Q: A glutamate stands out in this site, among many aromatic and aliphatic side chains. The target is a bacterial Ig-like domain-containing protein from Sporosarcina.

Its sequence is: MVKLKWLILLFALTLLTSCGKGNTLQTLTAPSPQQELKSHERGLTFLISEHQYEEGMPLFHTILKNDSQTSYEYGEYYQIEVFKNDEWYTLTHSDSVFYENPRFTNLGYLLAPGKDIQQSFSVETLGVTLVPGQYRLVKIFLKPVAPHYTVILAVPFTVTSKHGIA

The starting minibinder, 78 residues long, is: GFDDFYTWKVKSGNKLRIRVGKKYDPRILAIVTIEQVGDDEFNISVSILDDDDDELRDFIKYVLDNIKFDEVRDILKQ

Co-folded model of the target and the binder:
């Protein structure tokens, strides 16, 4: 009896996850380990030019600012998280984005003290399509000189329906 | 296995720093630094920042065992 109930529950959970609703985003099953992320920390500031986008593959124009006395390192990768069920969840994409995407170099950059830089990031490089919802764009920085630490910043954005009549 | 790990590199002067992390994890778990101090002479250091366990240490060993110094030299000359 207990084993049968457990198998039915497991089967029901599998059906729910496999019965996606049309153009559904895939996420990690666990919520993001850090639910509260800032857009400014340790003198680093992360900005985007627009906070509202139509569904599809938005292009972000980002600004990364370093008003500290410390150099930080960053790459071209941005993580996207979606707000659902009162929590943030990490969007997943093909593993090839980490290894084989020719649009990403695996060389990073130095953000020197007092520097501002602009970077562009297209969701197309992840190979996913964003549906309407609440999101945040996540950027990771590393202090390259000991003591080492990471700074994780995020900026929120919304995606709305594309009202198109074909 | 090592499927969960990925790396990316940052050049800074005569140093190439390899960042070790896990997919979708915003943390950086380790740094492997390769410093060129001569034409064929390199210093290597490792810093472990988080999740110091056997799996991470095995992956770092794999990274160290697979350094292609001719490629490092070419990157650092740019």
């Amino acid at each position: 009896m207990v084993k049968l109930k457990w198998l039915i529950l497991l089967f029901a959970l599998t059906l729910l996850t496999s019965c996606g609703k049309g153009n559904t985003l895939q996420t990690l099953t666990a919520p993001s380990p850090q639910q509260e992320l800032k857009s400014h920390e340790r003198g680093l500031t992360f900005l985007i030019s627009e906070h509202q986008y139509e569904e599809g593959m938005p292009l972000f124009h980002t600004i990364l600012k370093n008003d500290s006395q410390t150099s930080y390192e960053y790459g071209e990768y941005y993580q996207i998280e979606v707000f659902k069920n009162d929590e943030w969840y990490t969007l997943t994409h093909s593993d090839s984005v980490f290894y084989e995407n020719p649009r990403f170099t695996n060389l990073g950059y130095l953000l020197a003290p007092g520097k501002d830089i602009q970077q562009s990031f297209s969701v197309e490089t992840l190979g996913v399509t964003l549906v309407p919802g609440q999101y945040r764009l996540v950027k990771i920085f590393l202090k390259p000189v000991a003591p080492h630490y990471t700074v994780i910043l995020a900026v929120p954005f919304t995606v709305t329906s594309k009202h198109g009549i074909a | 296995g090592f499927d969960d790990f990925y790396t990316w590199k940052v050049k800074s002067g005569n140093k190439l720093r390899i960042r070790v992390g896990k997919k979708y994890d915003p943390r950086i778990l380790a740094i492997v630094t390769i410093e060129q101090v001569g034409d064929d002479e390199f210093n290597i250091s490792v810093s472990i920042l988080d999740d110091d366990d056997d799996e991470l240490r095995d992956f770092i060993k794999y990274v160290l065992d697979n350094i292609k110094f001719d490629e490092v030299r070419d990157i650092l000359k740019q």

How do they meet?

A: All structures and binding effects here are computed, not measured. That glutamate, target E73, forms salt bridges with binder R17 and R19. The binder's first strand pairs with the backbone of a target loop, while binder K23, Y24, P26 and I28 spread across the site.

Q: What does mutating the binder with Y6->F and R19->K do?

A: The predicted effect is neutral, so neither is kept. Binder F6 still rests against target F98. K19 retains target L142 but loses the E73 salt bridge, and binder K9 loses its backbone hydrogen bonds to the target.

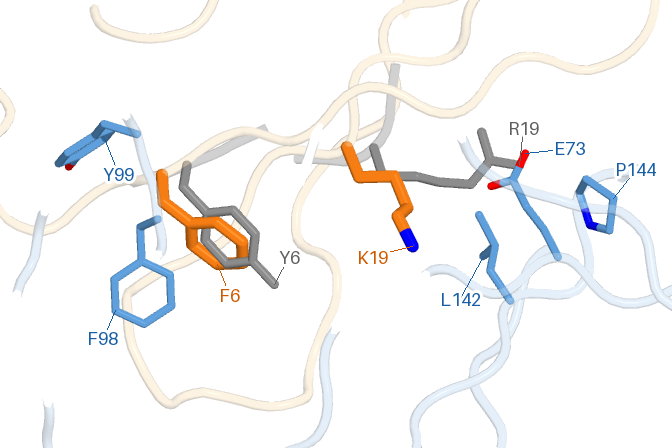
R19->K and Y6->F near target E73, F98 and L142, with old side chains gray, new ones orange and target residues blue. Here and below, any dashes link polar atoms that lie close in one sampled model; the text counts only contacts that most of the models share.

Q: And K9->A with F59->Y?

A: The predicted effect is positive, making this the best design so far. Binder A9 keeps the backbone bonds to target N106 and G108, which need no lysine side chain, and neighboring W8 gains target G75. Position 59, in the first helix, has no steady target contact either way. Neither mutation can be credited alone.

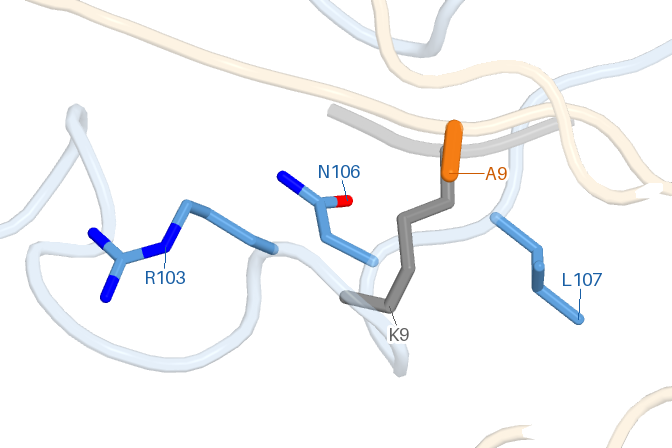
K9->A beside target R103, N106 and L107.

Q: What about Y62->F and K68->L?

A: This mutant is predicted neutral and is set aside. Helix position 62 makes no lasting target contact, and loop position 68 loses a faint touch on target F104. The pose shifts, and binder W8 loses contact with target E73.

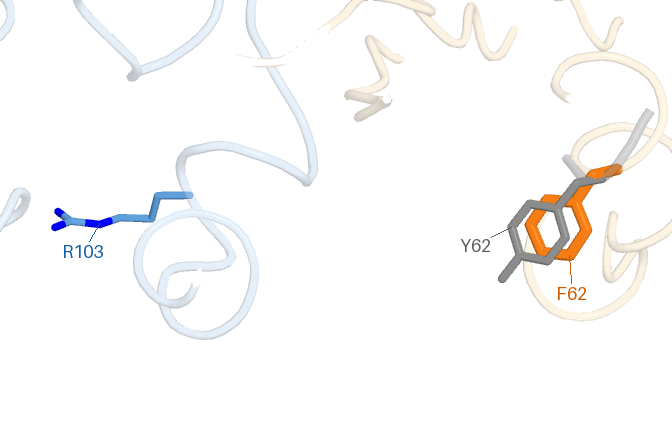
Y62->F near target R103.

Q: How do L16->T, Y24->Q and I28->L fare?

A: Their predicted effect is strongly negative. Beforehand, binder L16 meets target F104, and binder I28 meets target L142 and T150. Binder Y24 nestles among target L28, T90, T92, H93 and F98, hydrogen bonding to the H93 backbone. The mutant cannot be placed reliably, so its contacts are unknown.

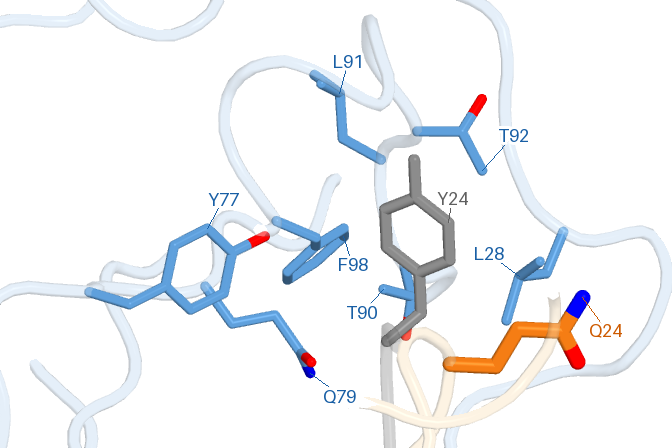
Y24->Q overlaid on the earlier pose, near target L28, T90, T92 and F98.

Q: What happens with D3->R and R19->Q?

A: The predicted effect is positive, and both carry forward. Binder R3, in a loop, now brushes target Y99. On the second strand, Q19 trades the salt bridge to target E73 for a hydrogen bond and keeps L142, while binder R17 gains packing against E73. Less crowding of positive charge may help, though neither mutation is isolated.

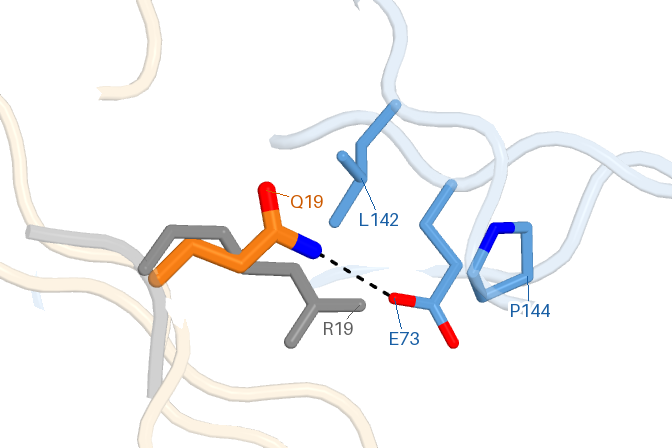
R19->Q with target E73, L142 and P144.

Q: And A9->S with Y24->L?

A: The prediction is strongly negative, with no dependable pose. Leucine lacks the ring and hydroxyl that binder Y24 presents around target H93, a plausible cause, although S9 may contribute.

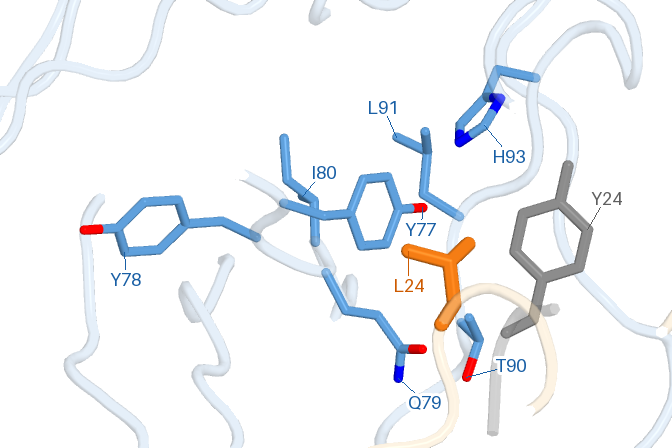
Y24->L overlaid on the earlier pose, near target Y77, T90 and H93.

Q: What of Y6->H, T7->S and K23->F?

A: Together they have a negative predicted effect. Binder position 6 moves from target F98 to Y77, while 7 still grazes target N106. F23 lies against target Y77 and F98 but gives up lysine's D95 salt bridge and Y99 contacts. Binder Y24 also loses target F98. New backbone hydrogen bonds to target Y77 and Q79 apparently do not compensate.

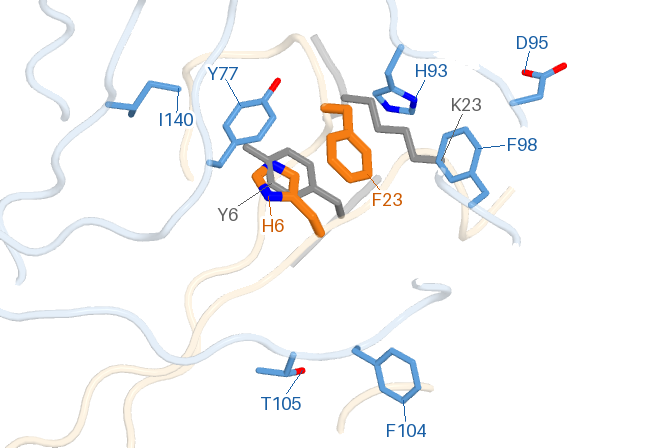
K23->F and Y6->H near target Y77, D95 and F98.

Q: How about A9->L and Y24->E?

A: The predicted effect is strongly negative, and the binder's placement is uncertain. Burying a charge where the tyrosine ring sits is probably costly, but the strand mutation's share is unknown.

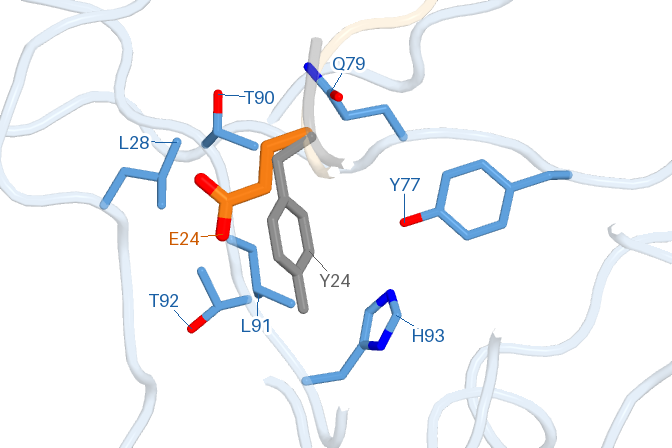
Y24->E overlaid on the earlier pose, near target L28, T92 and H93.

Q: What do R17->L and I75->L do?

A: They have a large negative predicted effect. Binder L17 keeps target P144 but loses both packing and the salt bridge with E73. In the second helix, L75 sits more firmly against target L107, so the lost charge pair seems the likelier cause.

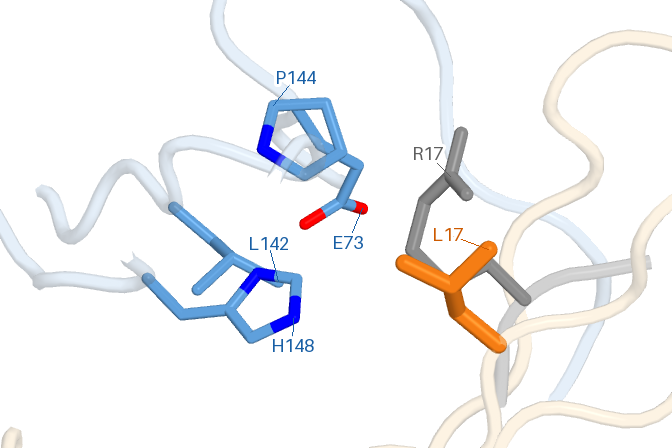
R17->L near target E73 and P144.

Q: And T7->S with Q19->K?

A: The predicted effect is neutral, and the best design so far stands. Binder S7 still skims target N106. K19 keeps target L142 and forms a salt bridge with E73, while binder R17 loses its packing there. An extra charge pair seems to add little.

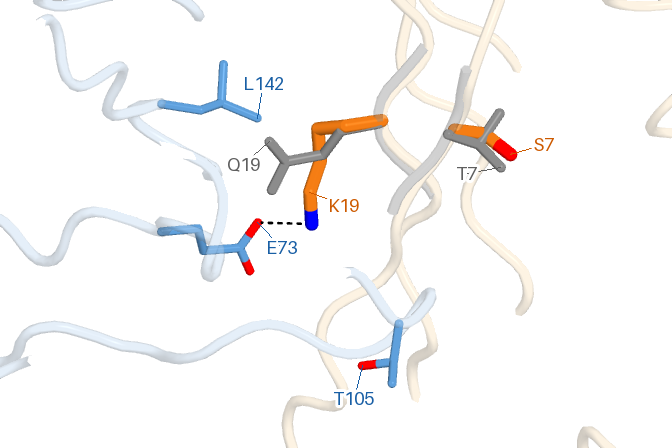
Q19->K and T7->S with target E73, T105 and L142.

Q: What comes of T7->V, R17->Y and Y24->E?

A: A strongly negative predicted effect, without a trustworthy pose. The mutant removes both the charge facing target E73 and the ring beside target H93. Either could matter, and V7 cannot be judged separately.

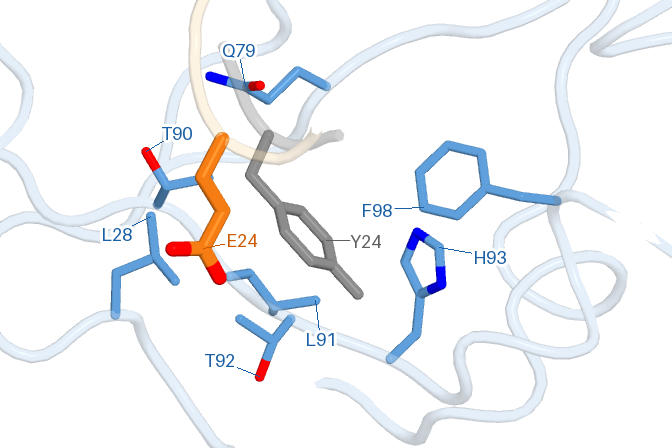
Y24->E overlaid on the earlier pose, near target T90, H93 and F98.

Q: What about R17->A and Q19->F?

A: Here the predicted effect is negative. Binder A17 no longer reaches target E73 or P144, and F19 keeps target L142 but cannot hydrogen bond to E73. Binder I28 also loses target L142. Depriving the glutamate of both polar partners plausibly hurts.

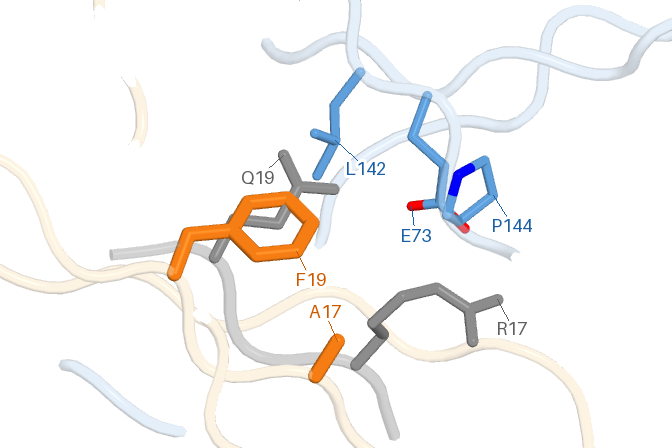
Q19->F and R17->A near target E73, L142 and P144.

Q: And K68->D alone?

A: Its predicted effect is positive, so it is kept. This binder loop position goes from no steady contact to a glancing one with target F104, while binder E71 gains packing on F104 and a hydrogen bond to its backbone. The benefit may be indirect, through settling of the second helix.

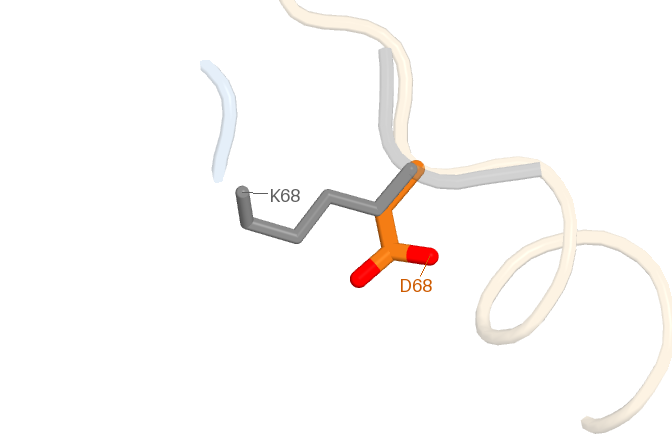
K68->D, with no target residue close enough to draw.

Q: What does Y24->I do?

A: The predicted effect is strongly negative. Of tyrosine's partners, isoleucine retains only target L28. The pose shifts, binder Y6 and K23 lose target F98, and binder N66 loses target P102. This mutant isolates position 24, suggesting that tyrosine's ring and hydrogen bond anchor the surrounding interface.

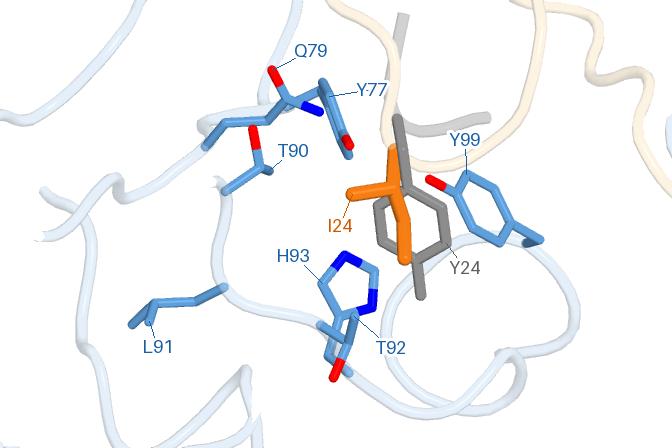
Y24->I near target T90, T92 and H93.

Q: How do R3->D, Y6->F and G21->F turn out?

A: The predicted effect is positive, and all are carried forward. Restoring binder D3 removes light contacts with target D95 and E100. Binder F6 keeps target F98 and, like binder W8, gains target Y77. On the second strand, F21 reaches target I140, where glycine has no steady contact. Broader hydrophobic packing may explain the result, but no single mutation earns the credit.

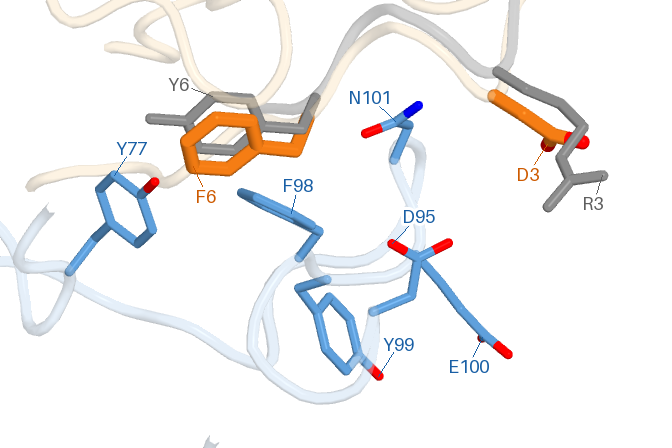
Y6->F and R3->D near target Y77, D95, F98 and E100.

Q: And P26->H, R27->L and I28->Q?

A: This loop mutant has a negative predicted effect. Binder H26 keeps target I140 and I152 and adds a hydrogen bond to Q79. L27 loses faint contacts with target Q34 and I152, and Q28 holds target L142 but drops I140 and T150. The pose shifts, rearranging binder W8's contacts and separating binder F6 from target F98. Polar side chains may suit this largely nonpolar patch poorly.

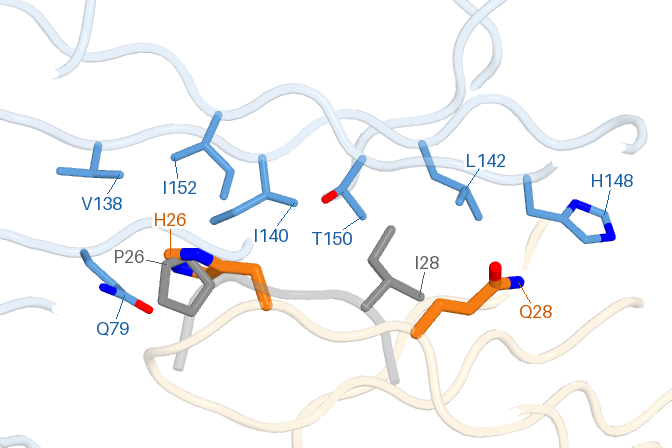
P26->H and I28->Q near target Q79, I140, L142 and I152.

Q: What about W8->V?

A: The predicted effect is negative. Binder W8 covers target Y74, G75, Y77 and N106, whereas valine only skims that region, probably being too small. Binder F6, I28 and I75 also lose target Y77, T150 and L107, respectively.

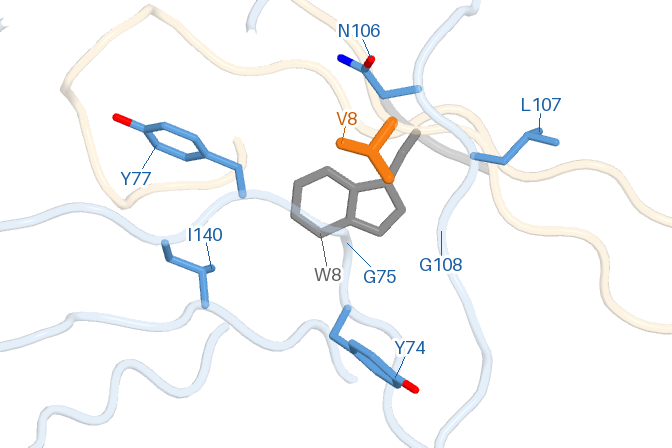
W8->V with target Y74, G75, Y77 and N106.

Q: Which design is best overall?

A: The one carrying Y6->F, K9->A, R19->Q, G21->F, F59->Y and K68->D. Against the start, the predicted effect is strongly positive, and the interface is modelled with confidence.

Its sequence is: GFDDFFTWAVKSGNKLRIQVFKKYDPRILAIVTIEQVGDDEFNISVSILDDDDDELRDYIKYVLDNIDFDEVRDILKQ

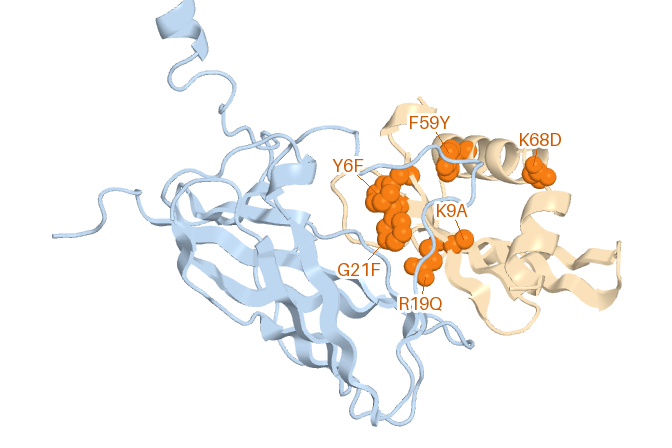
The final complex, with the target pale blue, the binder pale orange and side chains that differ from the start as orange spheres.

Q: What does this target want from a binder?

A: The predictions most clearly favor tyrosine at binder position 24, beside target H93, and tryptophan at 8, over target Y74 and Y77. They also favor aspartate over lysine at 68, with the second helix against target F104.

Combined mutations suggest the rest. Target E73 suits arginine at binder 17 and a polar partner such as glutamine at 19, while target D95 suits lysine at 23. Target F98, I140 and L142 suit phenylalanines at binder 6 and 21 and nonpolar residues at 26 and 28. Alanine suffices for backbone pairing at 9. The predictions argue against replacing binder Y24, shrinking W8, making the hydrophobic loop contacts polar, or leaving target E73 without a positive partner.